Mutating an antibody Fv against a phage tail protein

Phage tail protein, the target: MKIKVSQLSNRVHEVKRSNRNMEKMYDLQLMMAKADDIADMEPVEIIKIQRDMLHDSIDFLTTVLGLNKQETEKLGDLEFADTIQAVNYTFERMMGMSDEDIDLAAKKQDASKSKD

Starting Fv, numbered sequentially along each chain: VH: QVQLVESGGGLVKPGGSLRLSCVSSGFDILKYIMSWVRQAPGGGLEWVANIVLGVGQQYYVDSVKGRFTSSRDNTKNSLFLQLNSLRAEDTGIYYCTRQRTKSRNWGQGTLVTVSS VL: DVVLTQSPLSLPVILGQPASISCRSSQSLLGLIMSKNLNWFQQRPGQSPRRLIYKVSNRASGVPERFSGSGSGTDFTLEISRVEAEDVGIYYCMQRFLLFETFGQGTKVEIK

Here is the predicted structure of the unmutated complex.
Amino acid sequence: MKIKVSQLSNRVHEVKRSNRNMEKMYDLQLMMAKADDIADMEPVEIIKIQRDMLHDSIDFLTTVLGLNKQETEKLGDLEFADTIQAVNYTFERMMGMSDEDIDLAAKKQDASKSKD
Amino acid sequence: QVQLVESGGGLVKPGGSLRLSCVSSGFDILKYIMSWVRQAPGGGLEWVANIVLGVGQQYYVDSVKGRFTSSRDNTKNSLFLQLNSLRAEDTGIYYCTRQRTKSRNWGQGTLVTVSS
Amino acid sequence: DVVLTQSPLSLPVILGQPASISCRSSQSLLGLIMSKNLNWFQQRPGQSPRRLIYKVSNRASGVPERFSGSGSGTDFTLEISRVEAEDVGIYYCMQRFLLFETFGQGTKVEIK
């Protein structure tokens, strides 16, 4: 499938739902599941989870998107929230959502804010 | 007995600044995720910031990023939220909270009004 | 970003009757994986919010059994089996994703 991650570049990335790529996605999702209880963790453990999340997110994006050197350097310069946003978008696409599906969800969100 | 007491709200013109305080007792703020949540006129809740005080990590909602800064005074078991470049949409009641999975402690809130 | 959409935004209720509030997440698949941190809060008039439900369906301490949460994927529901006068107020769903929080718009519950 073809994915464009605007936080990194305007380049279109060819992403395969290969066993290798899917395993990396599942591994990162499992790491995210460990963070469900983050509110009850000690502060040092919170830092460890966030560090591991960041490391695994960078590895996931770099590998699955086949990032070039320039994109990899830009990824290293992103803020954590932007990195997670890129991960979430890539997850949605790999799990079968189209850009239209994602845009439709965004349009519903905007309509709700303007009319409620 | 866990207590959170916010203060420092007031009436301010757009572009102005305020400093909110949260004085905490009955627990060590360094051991918890502390949060600021604001409530707009009409009832809407919006998370503003999460602060992991034990290690000094801070996260902000995009609409306040670069304008709001959290800090602490360990000698007073207190945290602060510096509100700069205030806008009308920042008007609301600002709550200090102690985050847990099963419960959440809230202060009484302090009112911030941004009006010409 | 995750957006939570509540329905209805205003809910007139009859004492002793059931009431139901819906919360829908904008994320279909990631929300499914992370949805276990879906919460419900109640704010009675003049009071600060309090947690009713954590992790979709678990009642917080001191919350009456008439409150129950359910749901999966992107769709979640708060049920009040028999509405009491003290149940008036604003109800919010909330989802945590890592250290970030998103609240629904709120549902104002009033006695009809």

All structures and binding effects described here are computed predictions, not measurements.

1. VH R100K with VL M34G scored above the starting Fv. VH R100 had formed a salt bridge with target D40, whereas lysine only grazed A39 and D40. In VL, methionine had brushed target D36, and glycine sat loosely near Q29, M32 and A33. New hydrogen bonds joined VH Q57 to target Q50 and VL S35 to target D36. Glycine may have let CDR-L1 settle differently, but neither mutation was tested alone. The pair became the working design.

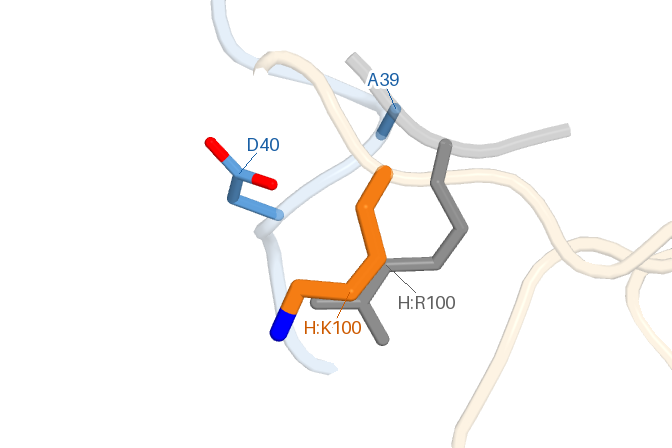
VH R100K beside target A39 and D40, with the old side chain gray, the new one orange and target residues blue. In every panel, a dashed line is a polar contact in that particular model; the text follows the consensus of the predictions, so the two can differ.

2. VL L30M ranked level with the working design and was not kept. This CDR-L1 leucine had lain at the fringe of target Q29 and F91, and methionine made similarly faint contact with E92. Neither seemed to contribute much.

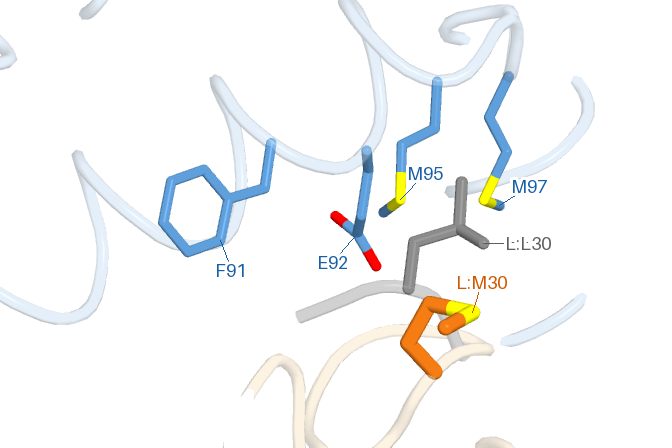
VL L30M near target F91, E92, M95 and M97.

3. VH T101S with VL F97W made no appreciable difference and was set aside. Serine preserved threonine's hydrogen bonds to target D40. In CDR-L3, tryptophan extended phenylalanine's contact with target I84 to M32 and M53, while VH I33 lost target A39. The larger ring fitted, but the pair brought no net gain.

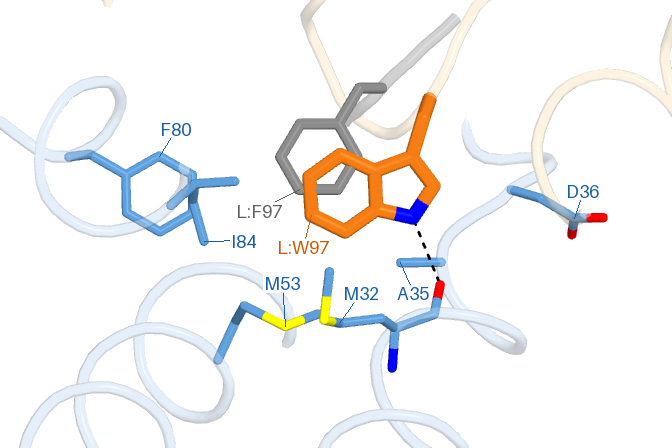
VL F97W among target M32, M53, F80 and I84.

4. VH V52Q with VH K100Y was strongly disfavored by the calculation and discarded. The variant could not be placed reliably on the target, so its contacts are unknown. V52 in CDR-H2 had rested against target P43 and I46, a nonpolar patch that may suit glutamine poorly, though the bulky tyrosine in CDR-H3 could also have been responsible.

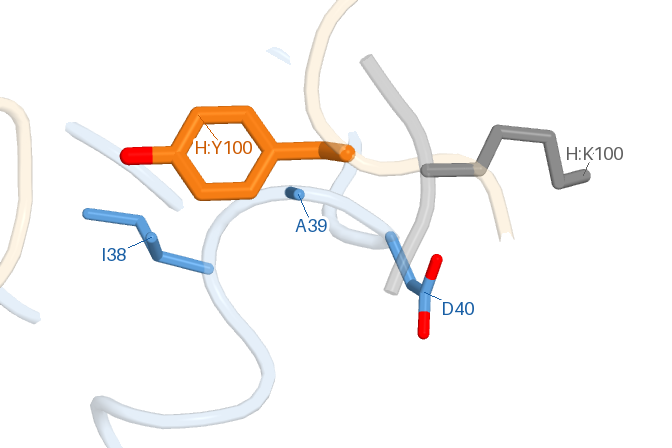
VH K100Y laid onto the earlier pose, beside target I38, A39 and D40.

5. VH T101V was expected to help, and it joined the working design. Valine gave up threonine's side-chain hydrogen bond to target D40, kept the backbone one, and nestled against D37, A39 and D40. Despite the nearby acids, a close fit apparently mattered more than a hydroxyl. Elsewhere, VL L32 gained a backbone hydrogen bond to target Q29 and VL I33 reached target F91, while VL N37 lost its bond to target D36.

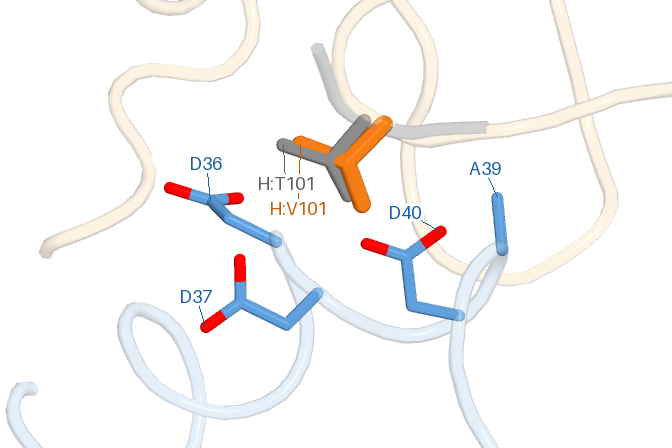
VH T101V beside target D36, D37, A39 and D40.

6. VL L32F left the ranking essentially unchanged and was not adopted. Leucine had touched target E92 and made the backbone bond to Q29, but phenylalanine found no stable contact. The lost contacts do not explain the even result, unless this part of CDR-L1 adapts easily.

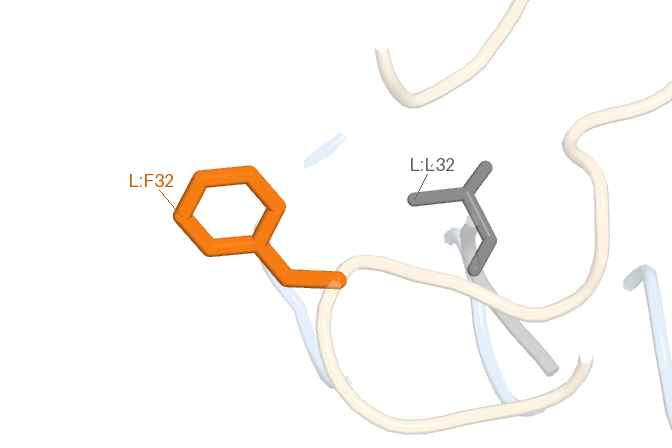
VL L32F, with the old binder laid onto the new pose and no target residue close enough to draw.

7. VH V101M with VL K55N scored far below the working design and was dropped. Methionine retained contact with target D37 and the backbone bond to D40, but lost valine's snug fit against A39 and D40. In CDR-L2, the shorter, neutral asparagine could not replace lysine's salt bridge to target D37. Either loss could have mattered on this acidic stretch.

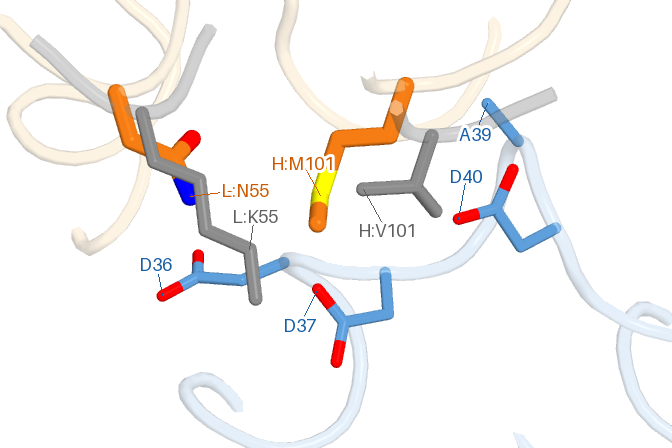
VH V101M and VL K55N around target D36, D37, A39 and D40.

8. VH K31N with VH V55F ranked much worse and was rejected. Position 31 in CDR-H1 was peripheral with either side chain, just reaching target P43. V55 in CDR-H2 had leaned on target P43 and I47, whereas phenylalanine held no lasting contact. The ring may have been too large for that spot, although its effect was not isolated.

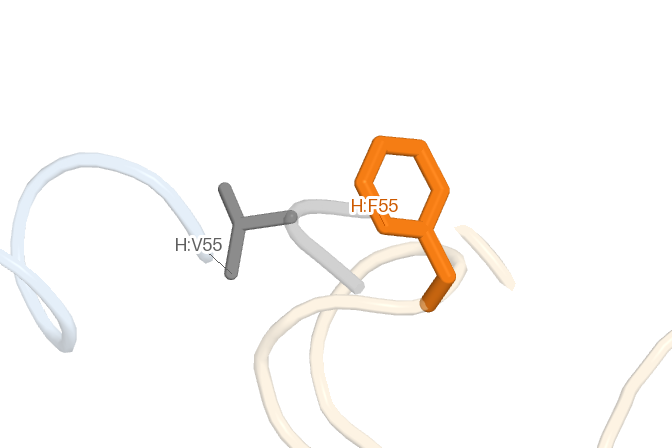
VH V55F, with the old binder laid onto the new pose and no target residue within drawing range.

9. VL N37Y with VL L99I was expected to hurt substantially, so the working design stood. Tyrosine kept asparagine's contact with target D36 and added a hydrogen bond to its backbone. In CDR-L3, however, leucine had sat against target I38 and I46, which isoleucine only skimmed. VH I33 and VH V101 both lost target A39. The added bond evidently did not offset the pair's costs.

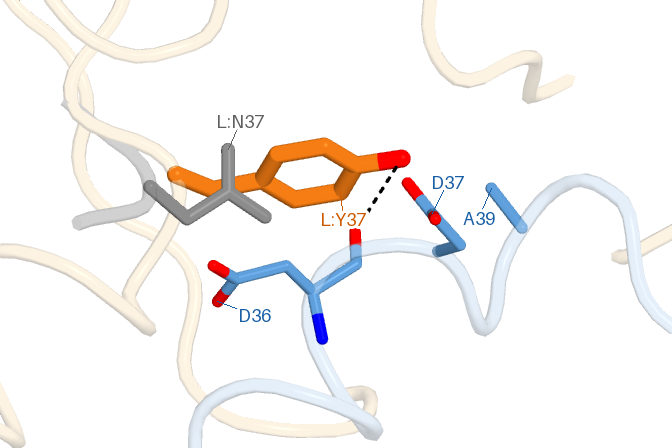
VL N37Y beside target D36, D37 and A39.

10. VH Q99N with VL L99M was favored by the calculation, and both were carried forward. VH 99 remained at the edge of target A39. Methionine at VL 99 held target I38 but let go of I46, while VL L98 gained target Q50 and VL N37 regained its bond to the target D36 backbone. A flexible methionine may have eased its neighbors into place, but the credit belongs to the pair.

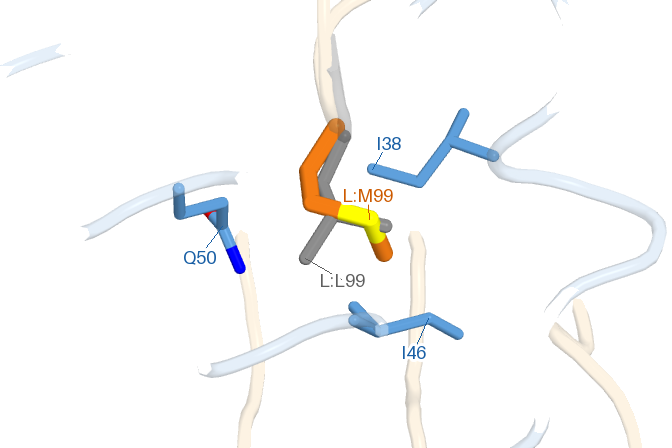
VL L99M near target I38, I46 and Q50.

11. VL L32F with VL I33L scored about the same as the working design and was left out. Phenylalanine reproduced leucine's contact with target F91 and its backbone bond to Q29. Position 33 kept target M32 and F91, exchanging N88 for L28. This largely nonpolar surface seemed to accept more than one hydrophobic shape.

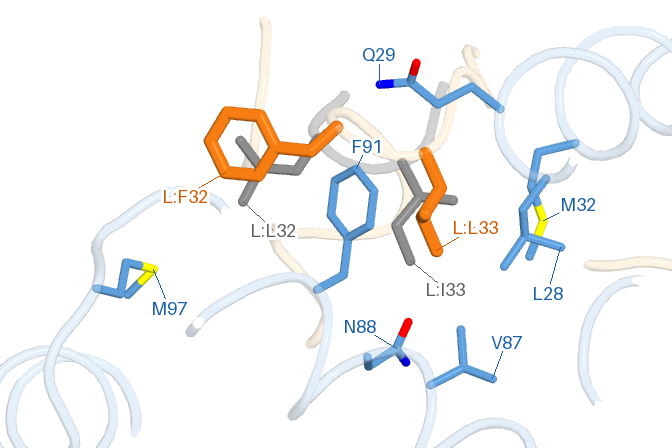
VL I33L and VL L32F among target L28, Q29, M32, N88 and F91.

12. VL M99I ranked worse, and methionine stayed. Isoleucine touched target Q50 in place of I38, and both VL I33 and VL F97 lost target M32. As in step 9, isoleucine failed to engage target I38 well, perhaps because branching next to the backbone limits its reach.

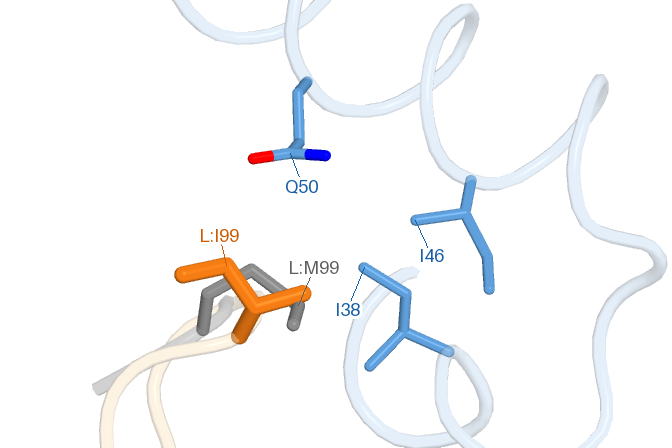
VL M99I near target I38, I46 and Q50.

13. VL I33L with VL A60V was expected neither to help nor to hurt, and was not retained. Leucine again held target M32 and F91 without N88. Position 60 in CDR-L2 stayed clear of the target as alanine or valine, so the added bulk had nothing there to engage.

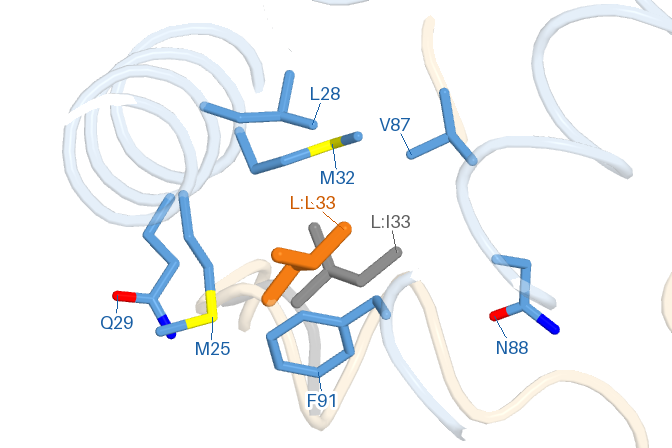
VL I33L near target L28, M32, N88 and F91.

14. VH G54A with VL L98F scored below the working design and was passed over. Alanine firmed up glycine's faint contact with target P43, and phenylalanine added target I49 to leucine's I38, Q50, M53 and F80. Yet the pose shifted, separating VH V55 from target V44, VL L29 from target N88 and VL I33 from target M32. Extra bulk at either site may have bought local contact at the expense of overall fit.

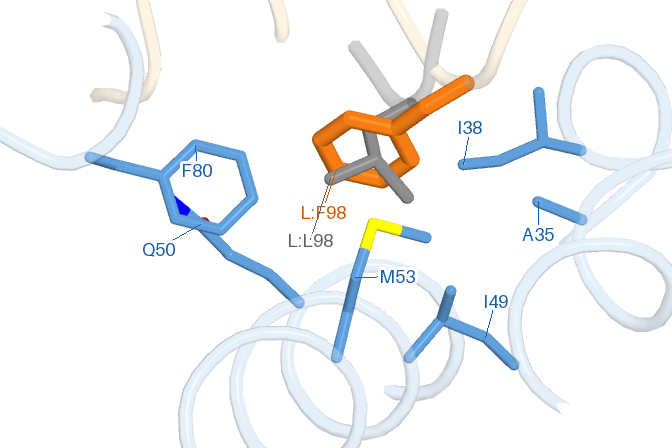
VL L98F among target I38, I49, Q50, M53 and F80.

15. With VH I33V and VL L32F, the design ranked far worse, and neither was kept. The shorter valine in CDR-H1 held target A39 but no longer reached I46. Phenylalanine lay against target Q29, without the backbone bond or the F91 contact. Since VL L32F had been tolerated in steps 6 and 11, suspicion falls on VH I33V, though it was never tried alone.

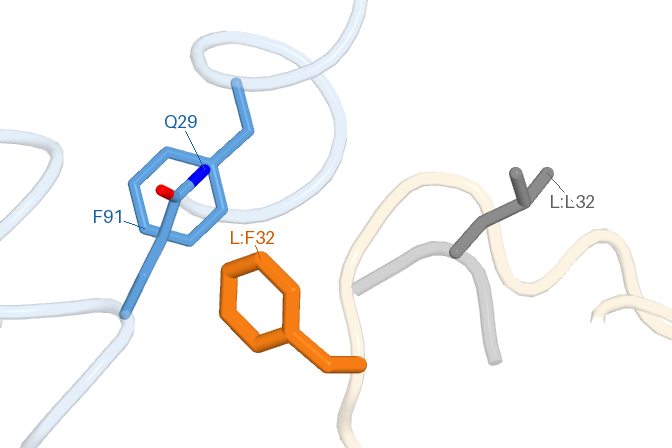
VL L32F near target Q29 and F91, with the old binder laid onto the new pose.

16. VH V52W with VL F97L was heavily disfavored and abandoned. No dependable binding arrangement emerged. Tryptophan may have crowded valine's place against target P43 and I46, while leucine offered less surface than the ring that had spanned target M32, F80 and I84. The two effects could not be separated.

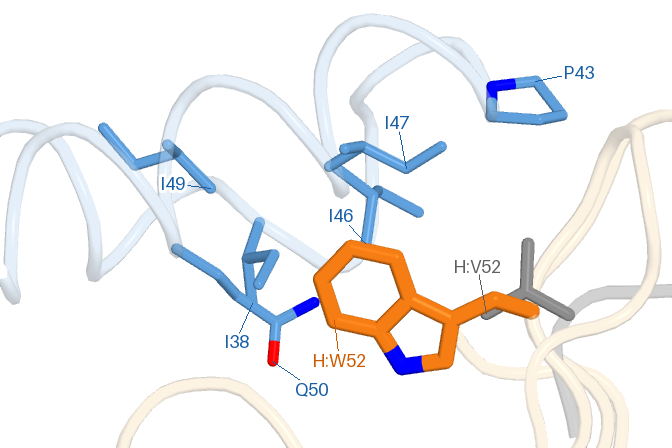
VH V52W laid onto the earlier pose, near target P43, I46, I47 and Q50.

17. VL L98R scored far below the working design and was not taken up. Of leucine's partners, target I38, Q50, M53 and F80, arginine kept only F80. The pose moved, and CDR-L1 lost its contacts with target N88 and F91. A charged group was probably costly in this mostly hydrophobic pocket.

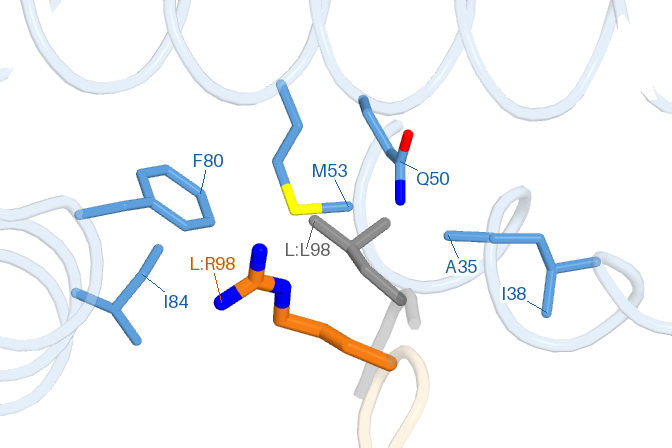
VL L98R among target I38, Q50, M53 and F80.

The best design was the one reached in step 10, carrying VH Q99N, R100K and T101V with VL M34G and L99M. It ranked far better than the start, and its interface was predicted with confidence.

Final Fv: VH: QVQLVESGGGLVKPGGSLRLSCVSSGFDILKYIMSWVRQAPGGGLEWVANIVLGVGQQYYVDSVKGRFTSSRDNTKNSLFLQLNSLRAEDTGIYYCTRNKVKSRNWGQGTLVTVSS VL: DVVLTQSPLSLPVILGQPASISCRSSQSLLGLIGSKNLNWFQQRPGQSPRRLIYKVSNRASGVPERFSGSGSGTDFTLEISRVEAEDVGIYYCMQRFLMFETFGQGTKVEIK

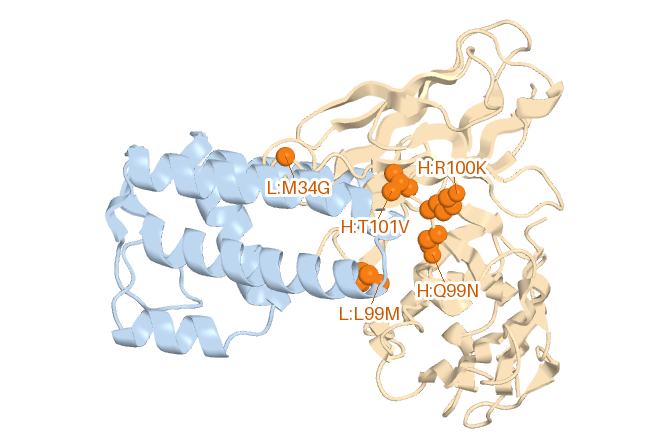
The final complex, with the target pale blue, the binder pale orange and side chains that differ from the start as orange spheres.

Against this target, the predictions favor hydrophobic side chains of well-matched size. In CDR-L3, that means leucine at VL 98 among target I38, M53 and F80, methionine at VL 99 against target I38, and an aromatic ring at VL 97 near target M32 and I84. VH I33, V52 and V55 cover target A39, P43, I46 and I47 with compact aliphatic groups, while VH Y59 hydrogen-bonds to target Q50. VL 32 and 33, near target F91, allow some hydrophobic variation.

Along the acidic stretch of target D36, D37 and D40, the favored design uses hydrogen bonds from VL S35, K36 and N37, a salt bridge from VL K55, and valine at VH 101, which fits closely while keeping its backbone bond.

The calculations argue most directly against arginine at VL 98 and isoleucine at VL 99. Paired mutations also suggest avoiding bulkier residues in CDR-H2, a shorter one at VH 33, and loss of the charge at VL 55. An added local contact was no guarantee of better predicted binding when contacts elsewhere slipped away.